Side-chain swaps in an antibody against ribonuclease P protein

Our target is the ribonuclease P protein component from a Betaproteobacteria bacterium.

Target sequence: MGRAIKRPGFSVLLKANALGVPRLGLIVPKRVFPRAVDRNRAKRVLREWFRNHQARLGSRDILIRLSARMVALAEVERCLAGTS

Starting antibody Fv, with heavy (HC) and light (LC) chains each numbered sequentially: VH: EVQLQQSGPELVQPGASVKISCKTSGYILIFAIIHWVKQSHGKSLEWIGGIDLDSGKTSYKQSFKDKATLTVDKSSSTAYMELNSLTSEDSAVYYCATGNLGYWGQGTLVTVSA VL: DILLTQSPAILSVSPGERVSFSCRASQSISDELHWFQQRINGSPRLLIEYATDSMSGIPSRFSGSGSGTDFTLTINSVESEDIADYYCQQNYSDPYTFGSGTKLEIK

The predicted pose of the binder on its target:
Amino acid sequence: MGRAIKRPGFSVLLKANALGVPRLGLIVPKRVFPRAVDRNRAKRVLREWFRNHQARLGSRDILIRLSARMVALAEVERCLAGTS
Amino acid sequence: EVQLQQSGPELVQPGASVKISCKTSGYILIFAIIHWVKQSHGKSLEWIGGIDLDSGKTSYKQSFKDKATLTVDKSSSTAYMELNSLTSEDSAVYYCATGNLGYWGQGTLVTVSA
Amino acid sequence: DILLTQSPAILSVSPGERVSFSCRASQSISDELHWFQQRINGSPRLLIEYATDSMSGIPSRFSGSGSGTDFTLTINSVESEDIADYYCQQNYSDPYTFGSGTKLEIK
Repeated sequence: MGRAIKRPGFSVLLKANALGVPRLGLIVPKRVFPRAVDRNRAKRVLREWFRNHQARLGSRDILIRLSARMVALAEVERCLAGTS
Repeated sequence: EVQLQQSGPELVQPGASVKISCKTSGYILIFAIIHWVKQSHGKSLEWIGGIDLDSGKTSYKQSFKDKATLTVDKSSSTAYMELNSLTSEDSAVYYCATGNLGYWGQGTLVTVSA
Repeated sequence: DILLTQSPAILSVSPGERVSFSCRASQSISDELHWFQQRINGSPRLLIEYATDSMSGIPSRFSGSGSGTDFTLTINSVESEDIADYYCQQNYSDPYTFGSGTKLEIK
């Protein structure tokens, strides 16, 4: 069963998996970030964050969609930690 | 959480200038655009313009191009709006906002007394 | 500039009634219409973005509908905490514009 959370600037879809590790998906839409260099930078920021937090994310598939031109890592962290 | 803290209320004389600050907390990161919005008493909200915190690039509503100047201090994550040549029509609450207007500052009351 | 026309200016309803707020754009803005609540002495609060997408934590009695030029915010069963001004806003094109607002009053 998946869980969806929508905050200003992003949404997260969470789904338990059976893999024992988290997996990350990212959607950085062109209408939000028109330049490819900005989309790639946003993805790198989120991937680096994911790499540094894997032990705390559990056995879950995590899909993050950006909906505003910002990357609010602290809000993403709160969303994933506080969604219990 | 994303927080925007604005400077306090201003009481100023006609013809003067005022500079309002909007300090973003350490939760706001890369690419954020800070928007500025005017609300006169009993009136609707009016977009003034926006500034990219990273690049400093600005956009303005045409009617505000000669009234407002948006700047940013990247090192302190603080955006500024300066309003010049103040008149009573500039008396309003001014907001900063980010995240497609999803996060708002508390507002700064500017009163221009005759 | 894209004009957003909100009607009516004031809605006065009893608790528990269904109320609808209208916002009409002067040209098509696709789904790029957003709804805000502003209580007295408060900052605007984003309720619904992209016409229909409710923020997490917004009471389920709030919903949005419409696309193109005609948009509606609906409160299914009004509660006293819903007393506020409601604004629509577009970011389809610069400059961003807001509607003139609708004040919700409870009888």

Every structure here is modelled, and every verdict on binding is a prediction rather than a measurement.

1. The HC N100I/Y103V variant's predicted affinity drops sharply. In the starting design, these two CDR-H3 residues hydrogen-bond to the target's backbone, Asn100 at Ser67 and Tyr103 at Pro8, and rest against its Ala68, Pro8 and Met70. Neither new side chain can form such a bond, and the variant has no reliable placement. We cannot say which swap costs more.

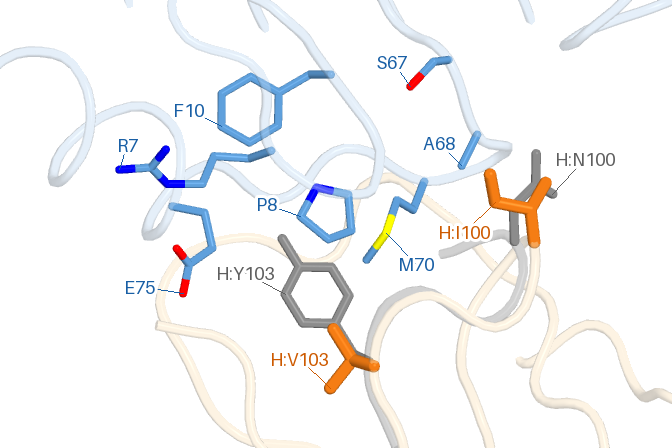
HC N100I/Y103V overlaid on the earlier pose near target Pro8, Ser67, Ala68 and Met70, with old side chains gray, new ones orange and target residues blue. In every panel, a dashed line is a polar contact in that particular model; the discussion ignores those that don't recur across predictions.

2. After HC A32P, modelled binding moves steeply downward. Ala32, in CDR-H1, only grazes the target's Arg69 and Met70, yet with proline the pose becomes uncertain. Proline restricts the backbone and removes its amide hydrogen, which may distort the loop.

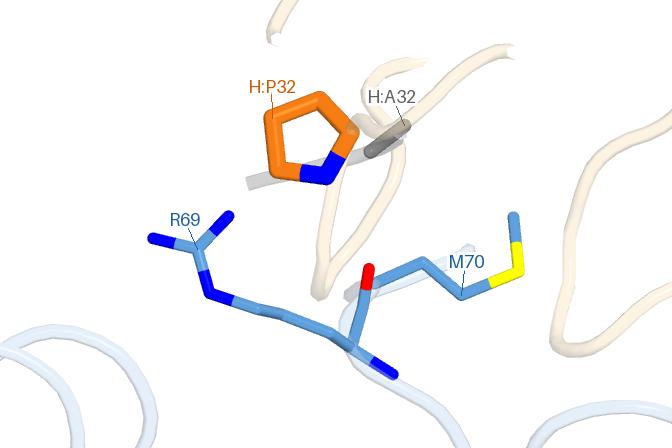
HC A32P overlaid on the earlier pose, beside target Arg69 and Met70.

3. With HC G102T, predicted binding comes out far weaker than for the working design, still our starting antibody. Gly102 in CDR-H3 just brushes the target's Pro8, and the threonine variant finds no dependable pose. Perhaps there is no room for a side chain, or the loop needs glycine's backbone freedom.

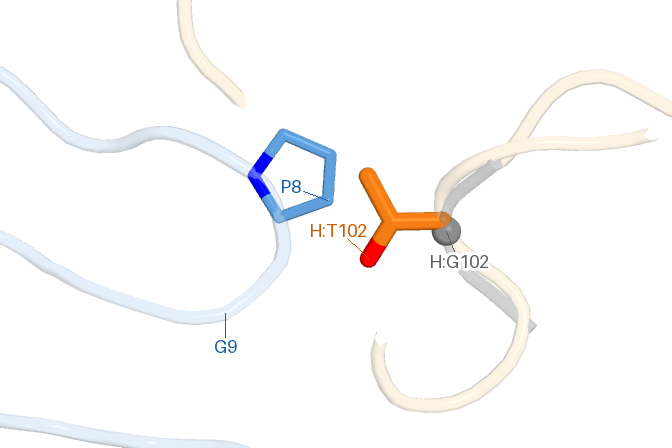
HC G102T overlaid on the earlier pose, near target Pro8 and Gly9.

4. With HC I30L/G102L, the binder is predicted to hold the target far less avidly. Ile30 in CDR-H1 lies against the target's helical Arg41 and Val45, but the variant's pose is too uncertain to show what leucine does there. Given the threonine result, we suspect the loss of Gly102.

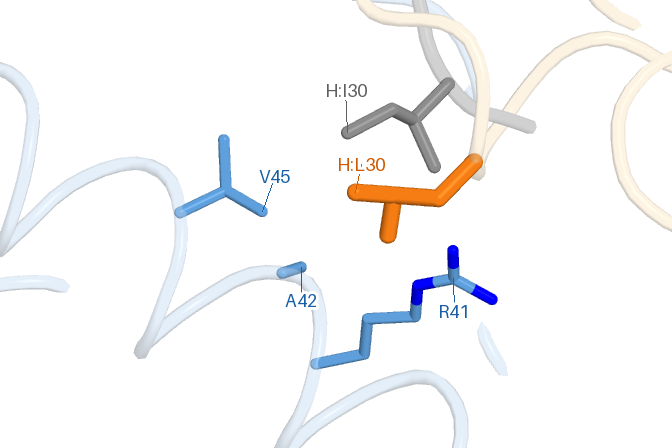
HC I30L with target Arg41, Ala42 and Val45.

5. If we swap in HC G102K/LC D31Y, we expect much weaker binding. Again Gly102 gains a side chain, and again no trustworthy pose emerges. Tyrosine also removes the charge that lets LC Asp31, in CDR-L1, form a salt bridge with the target's Arg31. Both swaps may contribute.

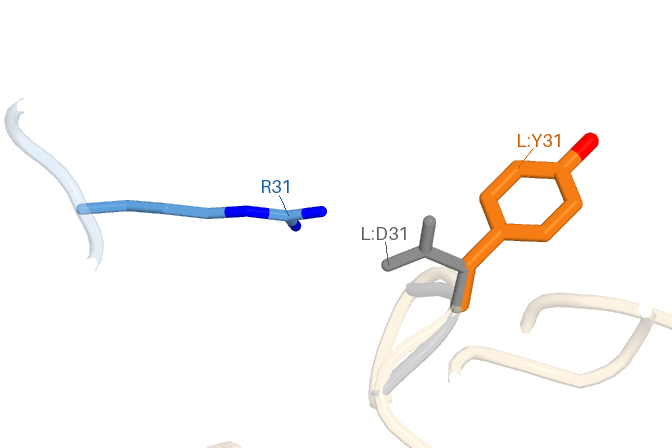
LC D31Y overlaid on the earlier pose, beside target Arg31.

6. As for LC E32Y, the binder ends up binding better in the model. Glu32 in CDR-L1 hardly reaches the target's Arg31, whereas tyrosine settles against it, and HC Leu29 gains contact with the target's Ala72. An aromatic face suits arginine's flat, charged tip, and probably offers more than a poorly placed acid. This becomes the working design.

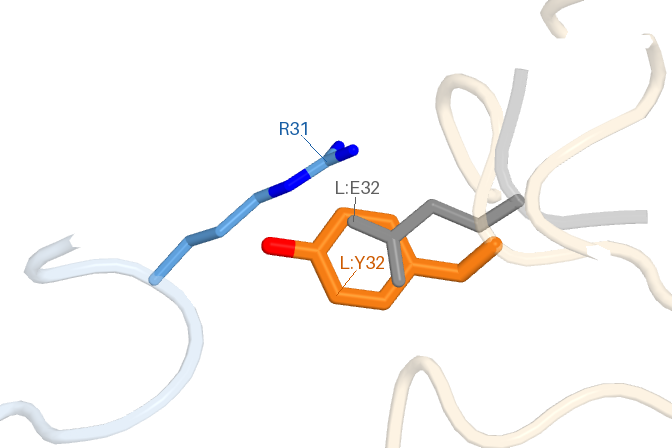
LC E32Y with target Arg31.

7. The HC A32G variant's computed affinity falls a long way. Glycine keeps alanine's faint contact with the target's Arg69 but loses the one with Met70, which seems too little to explain the drop. With proline also faring badly, the loop may need both alanine's methyl group and its ordinary backbone behaviour.

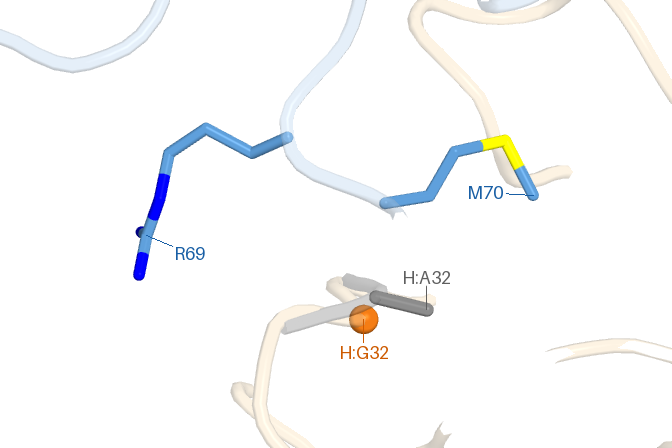
HC A32G with target Arg69 and Met70.

8. After HC I30L/D54N, predicted binding moves downward. Leu30 keeps what isoleucine has in the working design: contact with the target's Val45 and a backbone hydrogen bond to its Val71. In CDR-H2, however, neutral Asn54 loses aspartate's salt bridge to the target's Arg41. That is the likelier cause, though the swap is not tested alone.

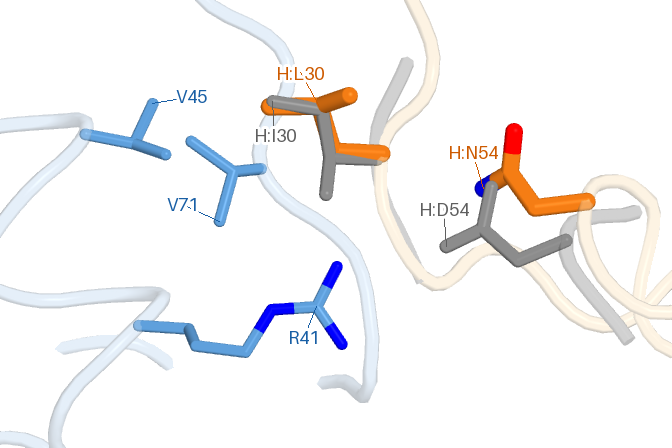
HC I30L/D54N with target Arg41, Val45 and Val71.

9. With HC F31L, modelled binding comes out stronger than for the working design. Like phenylalanine, this CDR-H1 leucine nestles among the target's Phe33, Asp38, Arg41, Ala42 and Arg69, and keeps a backbone hydrogen bond to Arg69. It gives up the target's Val71, and HC Ile28 loses the target's Leu73, but HC Ala32 now sits firmly against the target's Met70. A smaller hydrophobic side chain may let the loop seat better. We carry it forward.

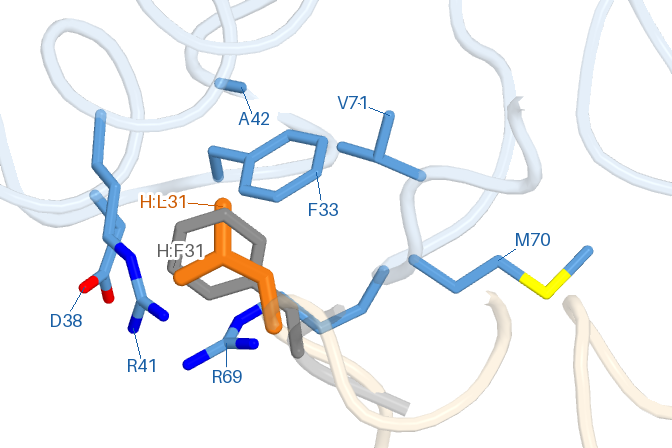
HC F31L among target Phe33, Asp38, Arg41, Ala42, Arg69, Met70 and Val71.

10. With LC Y50G/S56T, both in CDR-L2, the binder is expected to bind less avidly. Glycine loses Tyr50's contact with the target's Arg31 and its hydrogen bond to the backbone of Ser67. Thr56 preserves serine's hydrogen bonds to the target's Lys6, while its side-chain contact shifts to Ile5. Elsewhere, HC Asn100 bonds to the target's Ser67 and LC Tyr32 to its Arg31, but LC Asp31 loses its salt bridge. The missing ring is our main suspect.

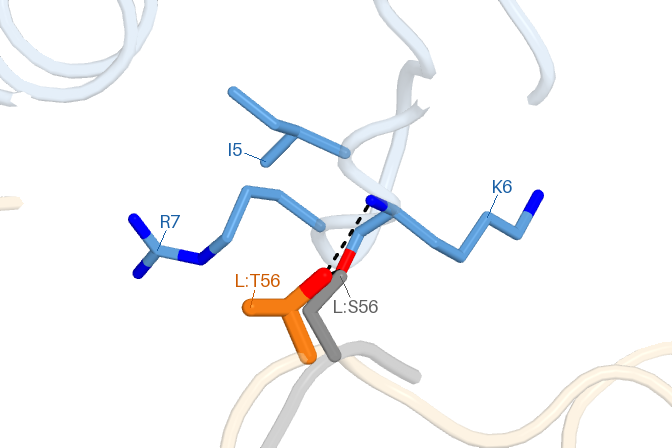
LC S56T with target Ile5, Lys6 and Arg7.

11. If we swap in HC S55D, predicted binding stays about the same. Neither residue at this CDR-H2 position makes a lasting contact with the target, so the added charge apparently finds no partner. HC Tyr103 loses contact with the target's Glu75 at no evident cost. We keep serine.

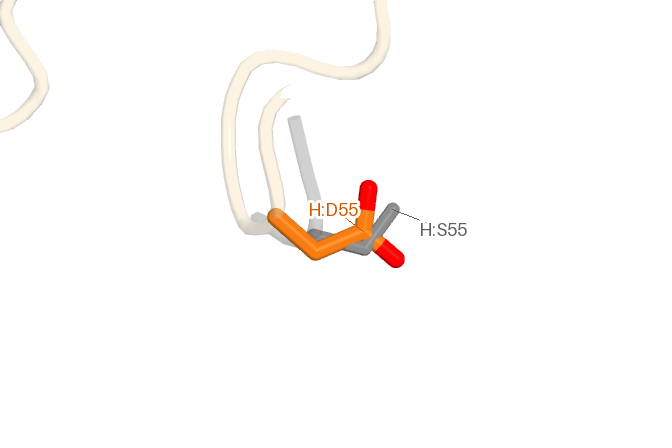
HC S55D, with no target residue close enough to draw.

12. As for HC G99D, the binder ends up binding far worse in the model. Gly99 in CDR-H3 skims the target's Pro8, Gly9, Ala68 and Met70, and with aspartate the pose is unresolved. A charged side chain probably fits poorly in this close, largely nonpolar space.

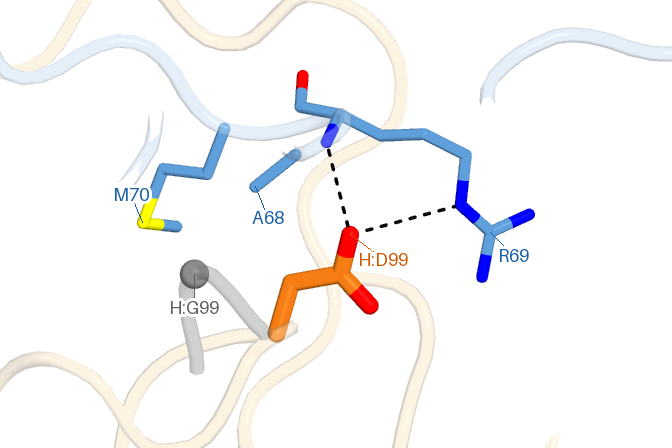
HC G99D near target Ala68, Arg69 and Met70.

13. The LC E49W variant's predicted affinity decreases greatly. Glu49, a framework residue, lies against the target's Lys6, forms a salt bridge with it and hydrogen-bonds to Ser67. Tryptophan merely leans on Ser67, and neighbouring LC Tyr50 loses its own bond to that residue's backbone. Bulk seems a poor substitute for this polar network.

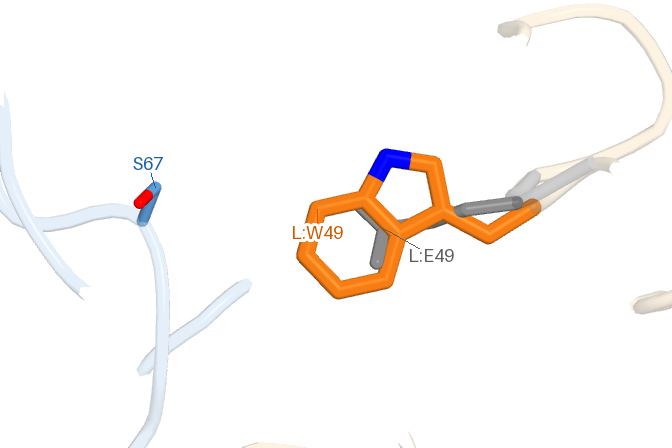
LC E49W beside target Ser67, with the earlier binder overlaid on the new pose.

14. After LC D31T, computed binding moves downward. Threonine loses the salt bridge to the target's Arg31 and makes no stable contact in its place. LC Tyr32 gains a hydrogen bond to that arginine, but LC Tyr50 slips off it. This single swap suggests that the negative charge matters here.

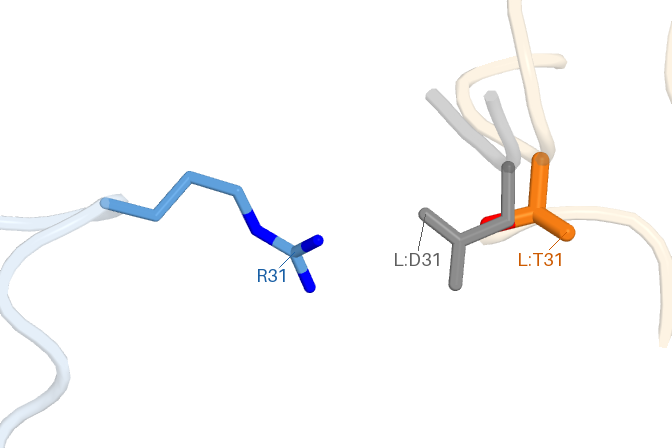
LC D31T with target Arg31.

15. With HC Y27F, predicted binding comes out about equal to the working design's. Tyr27 in CDR-H1 rests on the target's Ala74, which phenylalanine only brushes, and HC Leu31 loses its packing against the target's Arg69. The hydroxyl appears to matter little, and tyrosine stays.

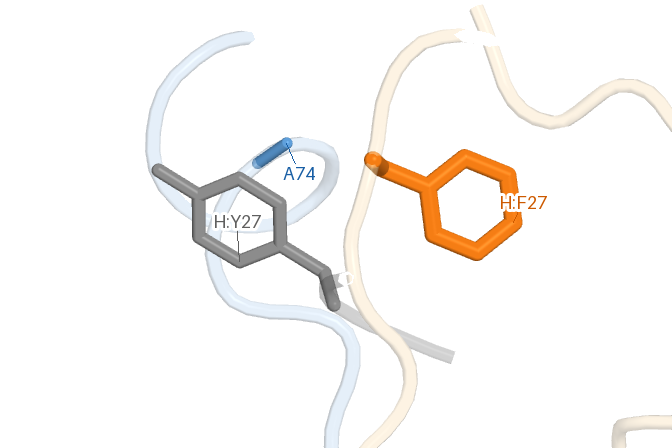
HC Y27F beside target Ala74, with the earlier binder overlaid on the new pose.

16. With LC D53E/Y96R, the binder is predicted to bind more avidly. Asp53 in CDR-L2 scarcely reaches the target's Lys6, while glutamate, one carbon longer, lies along it and forms a salt bridge. Position 96 in CDR-L3 has no persistent target contact either way. Elsewhere, HC Leu31, LC Leu46 and LC Tyr50 lose contacts with the target's Arg69, Pro8 and Ser67, respectively. The new bridge is a plausible source of the gain, but we cannot separate the swaps, and both enter the working design.

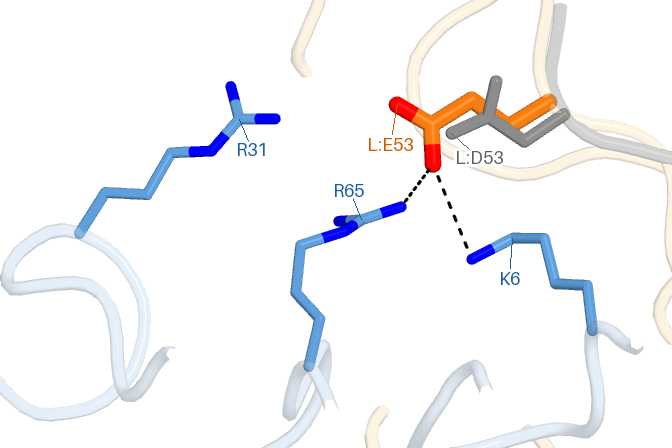
LC D53E with target Lys6, Arg31 and Arg65.

17. If we swap in HC Y103F, we expect weaker binding. The ring still lies against the target's Pro8, Met70 and Glu75, but the hydrogen bond to Pro8's backbone disappears. Here, unlike at HC Tyr27, the hydroxyl has a partner, which probably explains the cost of removing it.

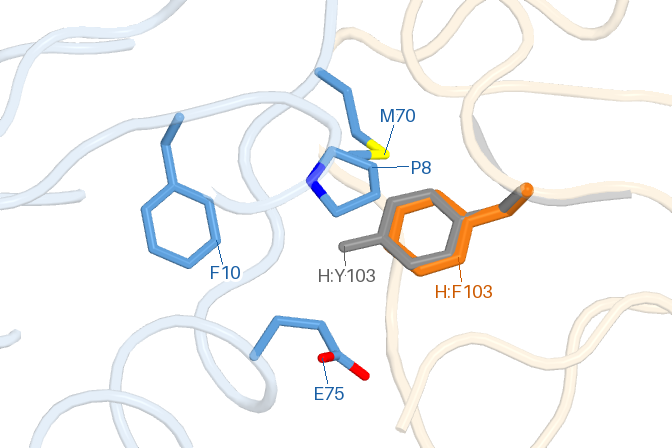
HC Y103F with target Pro8, Phe10, Met70 and Glu75.

The best design carries HC F31L and LC E32Y/D53E/Y96R. It has a confidently modelled interface and is predicted to bind far better than the starting antibody.

Final sequence: VH: EVQLQQSGPELVQPGASVKISCKTSGYILILAIIHWVKQSHGKSLEWIGGIDLDSGKTSYKQSFKDKATLTVDKSSSTAYMELNSLTSEDSAVYYCATGNLGYWGQGTLVTVSA VL: DILLTQSPAILSVSPGERVSFSCRASQSISDYLHWFQQRINGSPRLLIEYATESMSGIPSRFSGSGSGTDFTLTINSVESEDIADYYCQQNYSDPRTFGSGTKLEIK

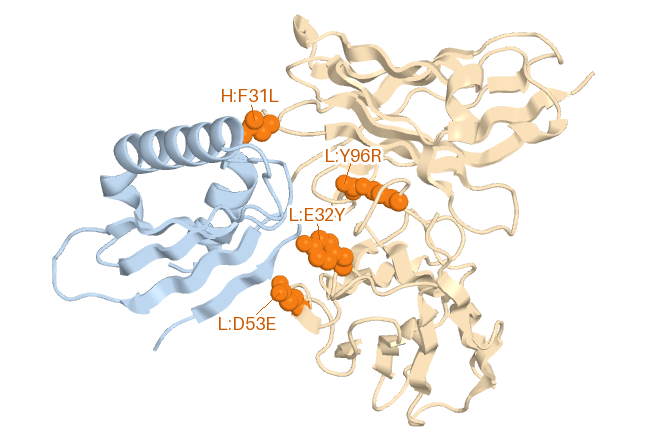
The final complex, with the target pale blue, the binder pale orange and side chains that differ from the start shown as orange spheres.

So what does this target want? The predictions favor acids that reach its basic side chains: LC Glu49 and Glu53 at the target's Lys6, LC Asp31 at its Arg31, and HC Asp54 at its Arg41. HC Asp52 and Glu1 also pair with the target's Arg69 and Arg78, though neither is varied here. The target's Arg31 seems to suit aromatic neighbours as well, supplied by LC Tyr32 and Tyr50.

In the hydrophobic contacts, the predictions favor leucine over phenylalanine at HC 31, beside the target's Phe33 and Ala42, and tyrosine at HC 103, where the ring meets the target's Met70 and the hydroxyl bonds to its Pro8 backbone.

They argue against removing the paired charges, and against replacing HC Ala32, Gly99 or Gly102. These small residues make little contact, yet every variant that changes one is predicted to bind far worse.